Researcher: The target is a UTRA domain-containing protein from Streptomyces.

Target sequence: MRFDHVTERVSARLPSQEEADLLAMPQREPVLSVLVVACDVAGQALQVTDVLLPADRQELEDTYRLG

Starting minibinder: QNFSIPALALIVILIILKKSGSKDISIVDLKKTPDAPEFEFKTEDDEEFYVEVGGQRFRLRSIEPDKVLVEIEDGGRLLRELLILRPQ

Predicted complex (target, then binder):
């Protein structure tokens, strides 16, 4: 298995009851849902993963240089 | 608590490699990823293992074949993330 690149799509929603229980959070509070698609050089999806983060406790941050 | 987007992708890839039955993670394949943070992979038993990324420790616990619970210690608090692996 040879990974070339990853795409990530971020959205927000309420968790299911099972998700809320596993995350130890109230179901009424939102999660950030990150869809992570890991691909090879040909663009073939090798793995697709949903990552759920409690939105009120965590933030996603990206820092990069311009120029 | 802030998480780096590239660190998230790295953690997902490490979980994929672990679940595929590899006990040794190939650093050569991961070094091709731009801006990849430094990581170390450790295991404590069949269902729990640790990943350190950028000096932060993530405890990973396989709770179902398609679900991994990620725990992060932040200032004496335990933060949780849930990974749901989709079939190909």
């Amino acid at each position: 298995m040879r990974f070339d690149h990853v795409t990530e799509r971020v959205s927000a929603r309420l968790p299911s009851q099972e998700e809320a229980d596993l995350l130890a959070m109230p179901q009424r509070e939102p999660v950030l849902s990150v869809l992570v698609v890991a691909c090879d050089v040909a663009g073939q999806a090798l793995q697709v993963t949903d990552v759920l983060l409690p939105a009120d406790r965590q933030e996603l941050e990206d820092t990069y240089r311009l120029g | 608590q802030n998480f780096s987007i590239p660190a998230l992708a790295l953690i997902v890839i490490l979980i994929i490699l672990k679940k595929s039955g590899s006990k040794d993670i190939s650093i050569v394949d991961l070094k091709k990823t731009p801006d990849a943070p430094e990581f170390e992979f450790k295991t404590e038993d069949d269902e729990e293992f640790y990943v350190e990324v950028g000096g932060q420790r993530f405890r990973l616990r396989s709770i179902e074949p398609d679900k991994v619970l990620v725990e992060i210690e932040d200032g004496g608090r335990l933060l949780r993330e849930l990974l749901i692996l989709r079939p190909q």

Modeller: All structures and binding outcomes here are computed predictions, not measurements.

Researcher: Characterise the binding outcome of the binder substitutions F3N and I84R.

Modeller: Predicted binding is impaired. Binder N3 keeps the backbone hydrogen bonds to target E59 and E61, but binder L8 loses its packing against target V34 and V51. Binder R84 gains salt bridges with target E19 and D50 while approaching the like charge of target R13. Lost packing or repulsion may outweigh those bridges.

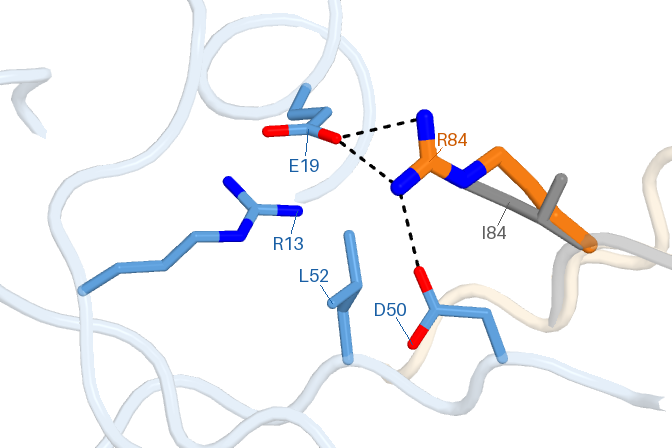
I84R, with the old side chain gray, the new one orange, and target R13, E19, D50 and L52 blue. These views use one predicted model apiece and draw its polar contacts as dashes; the discussion ignores those that don't recur across predictions.

Researcher: How does a design with L79I, R80K and L85N compare with the running best, still the starting sequence?

Modeller: Its predicted affinity falls far short, and it has no reliable bound position. Originally, binder L79 rests against target Q58, while binder R80 hydrogen-bonds to the backbone of target L22 and lies against L23 and A24. Binder L85 only grazes the target, but asparagine there might destabilise the strand.

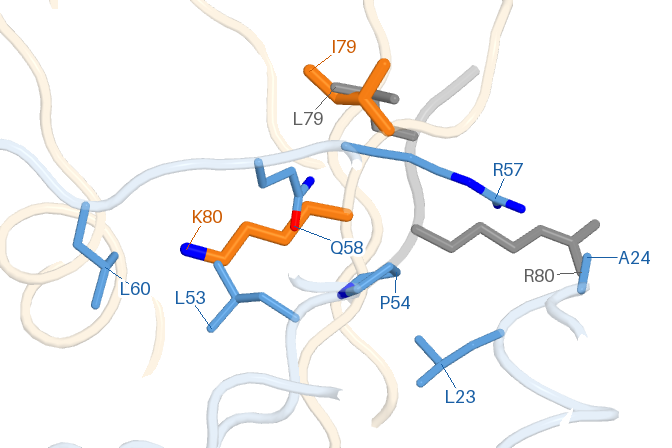
R80K and L79I laid onto the earlier pose, near target L23, A24, R57 and Q58.

Researcher: If N2T and S4A were made, would binding suffer?

Modeller: No, it is predicted to hold about steady, and neither is kept. Binder T2 hydrogen-bonds to target E59 instead of E61, apparently an even trade. Binder position 4 hardly reaches the target as either serine or alanine.

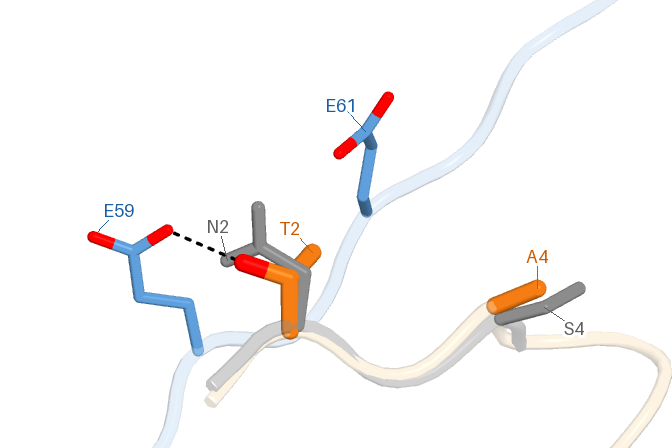
N2T and S4A beside target E59 and E61.

Researcher: If the running best acquires I63V and I84R, which way does binding move?

Modeller: Downward, by the prediction. The shorter valine at binder position 63 loses contact with target L22, although binder L69 picks it up. Binder R84 again pairs with target E19 and D50 close to R13. Both designs with this arginine fare worse, suggesting that it suits this mixed-charge patch poorly, though neither isolates it.

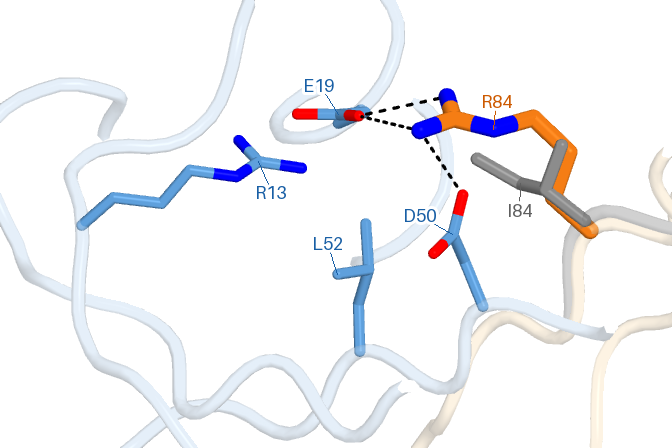
I84R among target R13, E19, D50 and L52.

Researcher: What would you expect L17M and L82I to do to binding strength?

Modeller: I would expect them to weaken it. Binder M17 loses the leucine's contact with target F3. Binder I82 keeps its backbone bond to target L52 and still touches L22 and L23, but no longer packs against E19 or L52. Thinner packing at either site could be responsible.

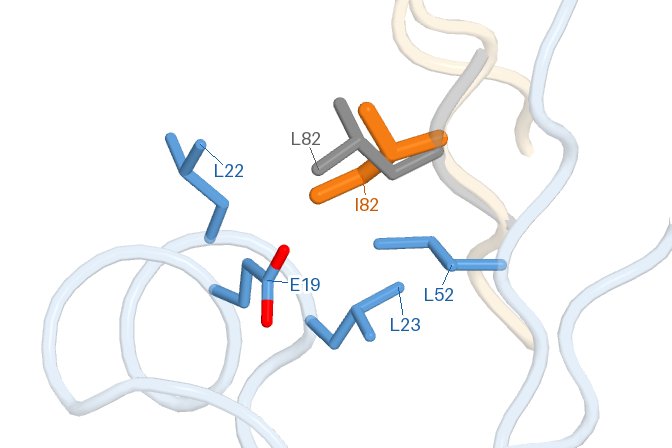
L82I with target E19, L22, L23 and L52.

Researcher: Predict the direction in which I63L, R80K and L85N shift affinity.

Modeller: Sharply downward, with no dependable complex predicted. In the running best, binder I63 and R80 both engage target L22, at the end of a helix. R80K and L85N recur from the earlier steep drop, which casts suspicion on them without separating their effects.

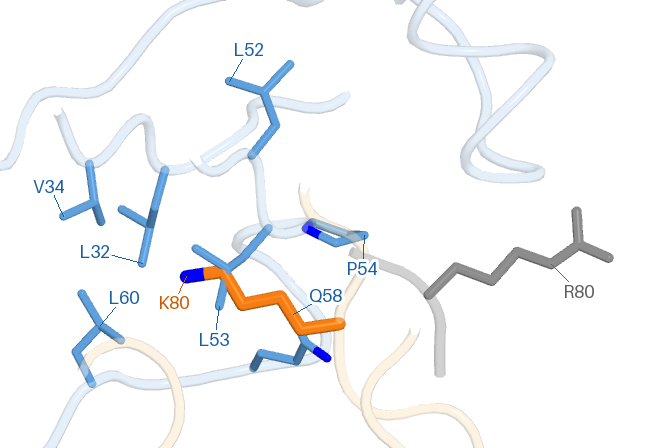
R80K laid onto the earlier pose, with target L52, L53, P54 and Q58.

Researcher: What is the binding outcome of F3I with L83I?

Modeller: Predicted binding improves, and this becomes the running best. Binder I3 retains the backbone bonds to target E59 and E61, while binder I83 keeps target V51 but releases T49. Further along, binder L85 now packs against target Q47, and binder Q88 hydrogen-bonds to the backbone of target L46. Both substitutions lie in strands that pair with target strands, so isoleucine's preference for extended backbones may help at either site.

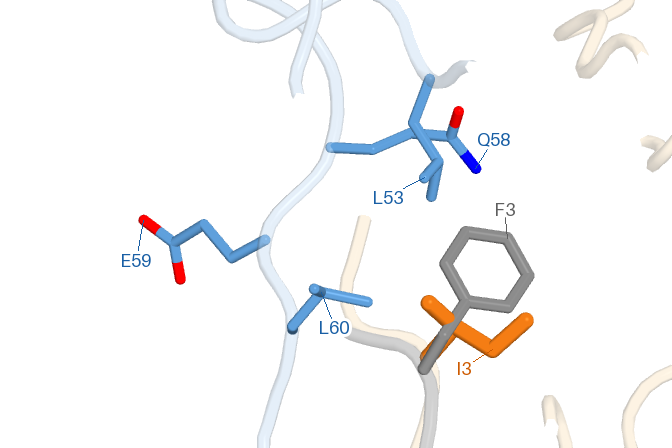
F3I beside target L53, Q58, E59 and L60.

Researcher: How does adding I63S, L85K and R86M compare with that running best?

Modeller: It falls far short in predicted affinity, and its placement is uncertain. Polar side chains replace binder I63 and L85, which lie against target L22 and Q47 respectively. Methionine also cannot reproduce the salt bridge from binder R86 to target D50. Any of these losses could matter.

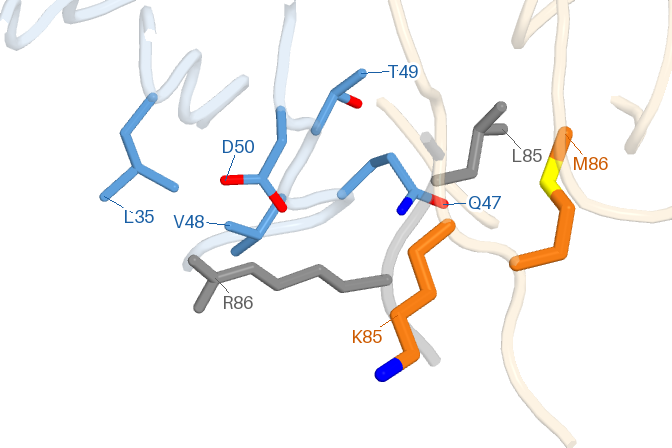
R86M and L85K laid onto the earlier pose, near target Q47, V48 and D50.

Researcher: Would binding suffer with K67S, R80K and L82F?

Modeller: Yes, severely, according to the prediction, which settles on no clear arrangement. Binder K67 only skims target E18 and L22, whereas binder R80 and L82 sit closely against that helix. A rigid aromatic ring may fit poorly between target L22, L23 and L52, and lysine may not replace arginine's hydrogen bonding.

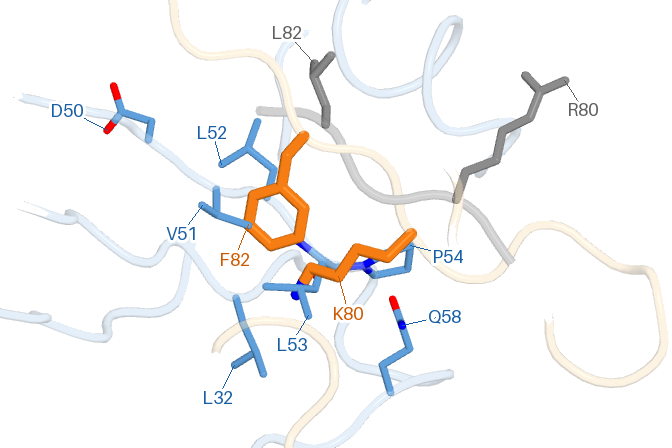
L82F and R80K laid onto the earlier pose, with target D50, V51, L52 and L53.

Researcher: Suppose the running best acquires E81A and L82V. Where does binding go?

Modeller: Probably nowhere; predicted binding stays roughly flat, so neither is kept. Binder A81 retains target L53 but loses Q58, and binder V82 retains target L23 and L52 but loses E19 and L22. Binder R80 also loses its bond to target L22. New contacts may compensate, as binder K67 forms a salt bridge with target E18 and binder I5 reaches target L60.

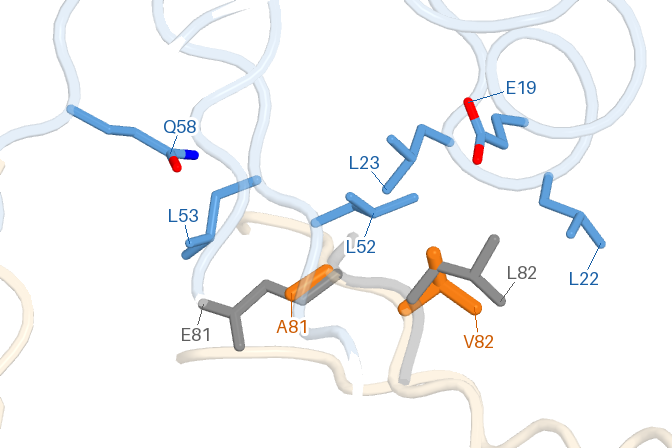
L82V and E81A with target E19, L22, L23, L52, L53 and Q58.

Researcher: What, if anything, should V12T and I84V do to binding?

Modeller: They are expected to weaken it greatly, leaving no trustworthy bound structure. Binder V12 sits on the helix, against target V36 and T49, where threonine might bury a hydroxyl without a partner. Binder I84 bonds to target D50 through its backbone, which valine could also do, but its share in the drop is unknown.

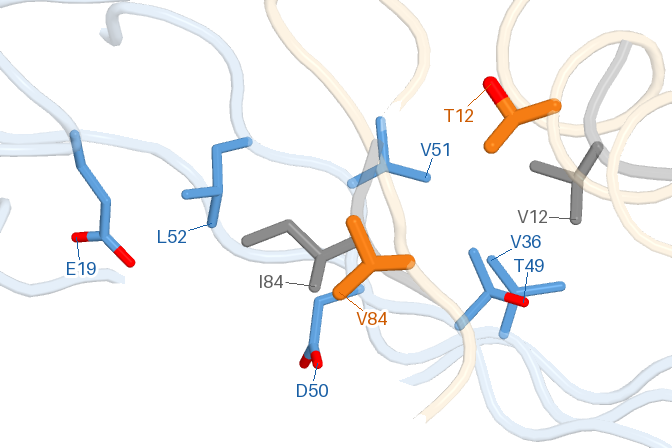
V12T and I84V laid onto the earlier pose, near target V36, T49 and D50.

Researcher: Predict how I3L and L82F shift affinity.

Modeller: Predicted affinity drops steeply, and the binder cannot be placed with confidence. Both positions normally pair backbone to backbone, binder I3 with target E59 and E61, and binder L82 with target L52. The bulk of phenylalanine is again a suspect, though leucine's weaker strand preference at position 3 may contribute.

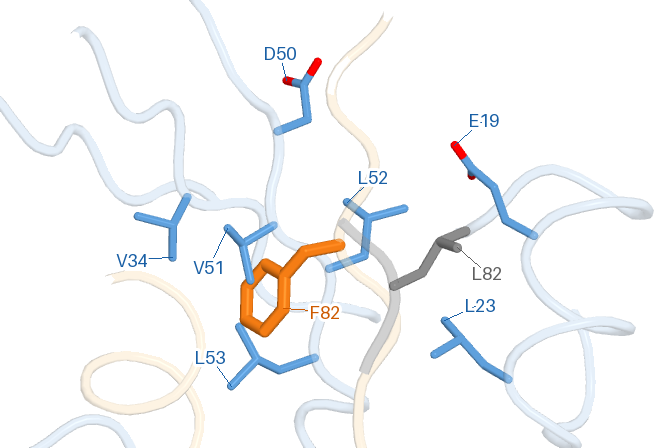
L82F laid onto the earlier pose, with target E19, L23, V51 and L52.

Researcher: Characterise the outcome of K67Q, L79S and E81I.

Modeller: Modelled binding improves, and all three enter the running best. Binder I81 gives up the hydrogen bond to target Q58 but offers target L53 a fully hydrophobic neighbour. Binder S79 sheds leucine's packing against target R57 and Q58, and binder Q67 only brushes target L22. Elsewhere, binder I3 and I5 gain contact with target Q58 and L60 respectively, and binder E64 is no longer near the like charge of target E18. Better packing and less repulsion are plausible causes, but no single substitution can take the credit.

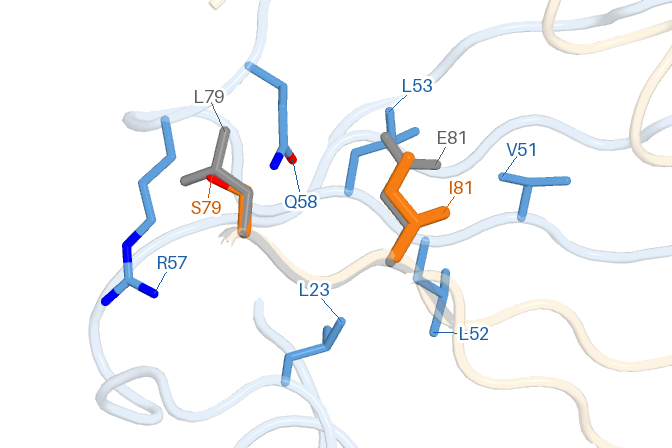
E81I and L79S beside target L53, R57 and Q58.

Researcher: How does a design with L82F and I83L measure up to this running best?

Modeller: It falls far short in computed affinity. Binder F82 keeps the leucine's partners, and the restored L83 regains target T49, so the local contacts do not explain the drop. However, binder I63 loses target L22 and binder L85 loses target Q47. The larger ring may displace neighbouring parts of the interface, consistent with the poor predictions for every design containing it.

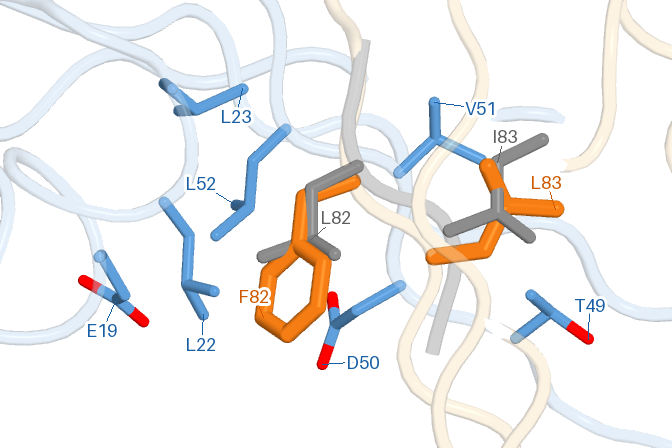
L82F and I83L with target L22, L23, T49, V51 and L52.

Researcher: If S4N, R80E and R86P were made, would binding suffer?

Modeller: Yes, predicted binding suffers badly. Binder E80 loses arginine's hold on target L22 and L23, making a backbone hydrogen bond to Q58 instead. An acid may be unwelcome near the carbonyls ending that helix. Binder P86 still touches target V48 but loses the hydrogen bonds to Q47 and V48 and the salt bridge with D50; proline has neither a backbone NH nor a charge. Binder position 4 remains peripheral.

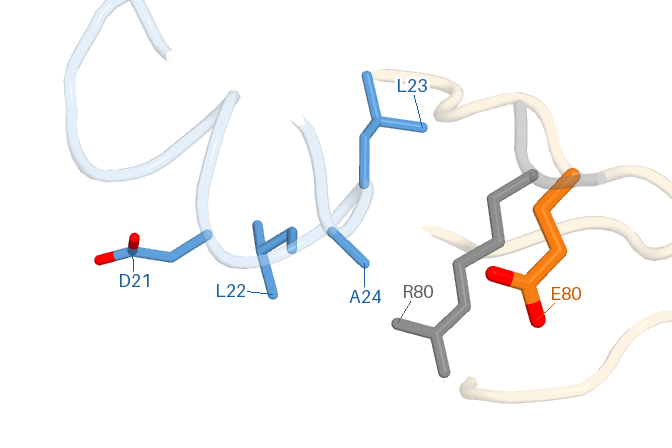
R80E near target D21, L22, L23 and A24.

Researcher: With L14A, R86K and P87L added to the running best, which way does binding move?

Modeller: Downward, in the prediction. Binder K86 keeps the salt bridge with target D50 and the backbone bond to V48, but loses the bond to Q47. Binder L85 shifts from target Q47 to T49, and binder L87 makes only glancing contact. Binder position 14 has no steady target partner before or after, though alanine could loosen the binder's own fold.

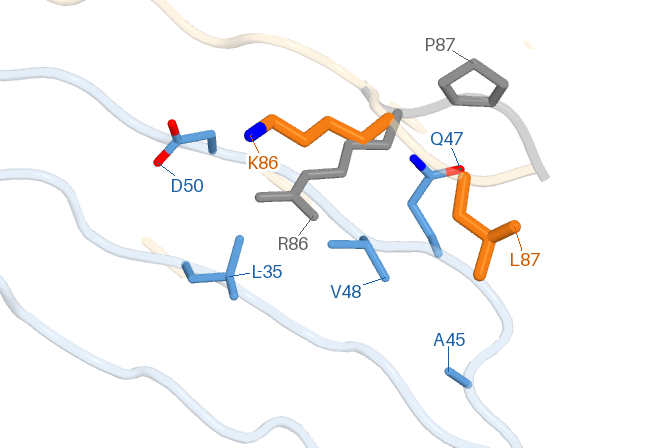
R86K and P87L beside target Q47, V48 and D50.

Researcher: What would you expect from just L14A and R86K?

Modeller: Weaker predicted binding again, so P87L is not needed for the decline. This time binder K86 keeps its backbone bonds to target Q47 and V48 but touches D50 without a salt bridge. Lysine may struggle to satisfy all these partners at once as arginine does, although L14A could also account for both results.

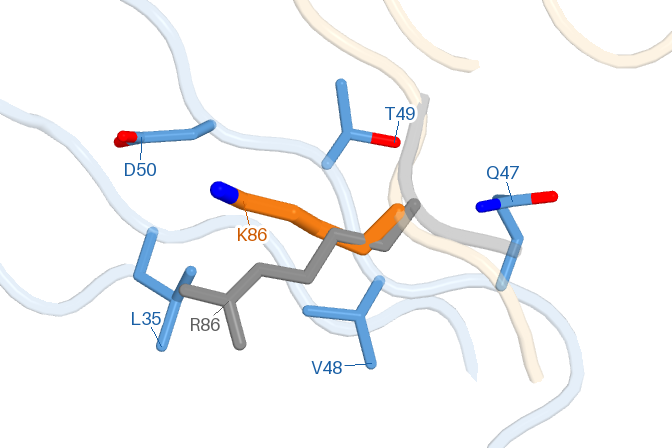
R86K with target L35, Q47, V48, T49 and D50.

Researcher: Which design is best overall?

Modeller: The one carrying F3I, K67Q, L79S, E81I and L83I. It is predicted to bind far better than the start, with a confidently modelled interface.

Its sequence: QNISIPALALIVILIILKKSGSKDISIVDLKKTPDAPEFEFKTEDDEEFYVEVGGQRFRLRSIEPDQVLVEIEDGGRLSRILIILRPQ

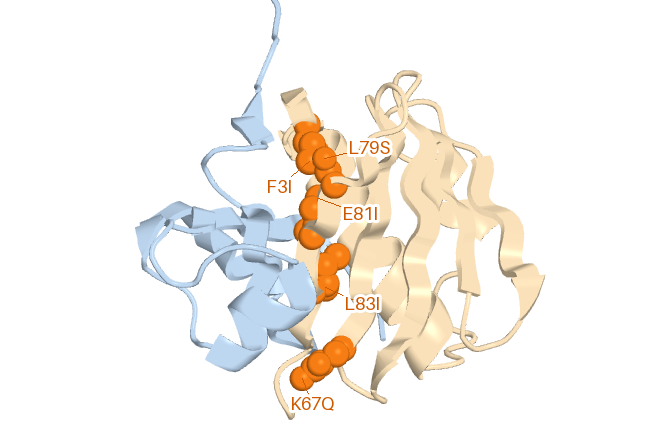
The final complex, with the target pale blue, the binder pale orange and side chains that differ from the start as orange spheres.

Researcher: What does this target want from a binder?

Modeller: The predictions favor backbone pairing along two target strands: binder positions 1, 3 and 5 with target E59 and E61, and binder 82, 84 and 86 with target L52, D50 and V48. Isoleucines at binder 3, 81 and 83 suit this arrangement, although each arrives alongside other substitutions. The binder helix supplies a hydrophobic face, with L8, V12, I13, I16 and L17 covering target F3, V6, V34, V36, T49 and V51.

They also favor binder I63 and L82 against target L22, binder L85 against target Q47, and arginines at binder 80 and 86 for the target's L22 backbone and D50. Binder positions 2 and 4 appear tolerant of small residues.

They disfavor designs with phenylalanine at binder 82, arginine at 84, polar residues at 12 or 85, or replacements for R80 or R86. Extra salt bridges do not guarantee better predicted binding when packing is lost.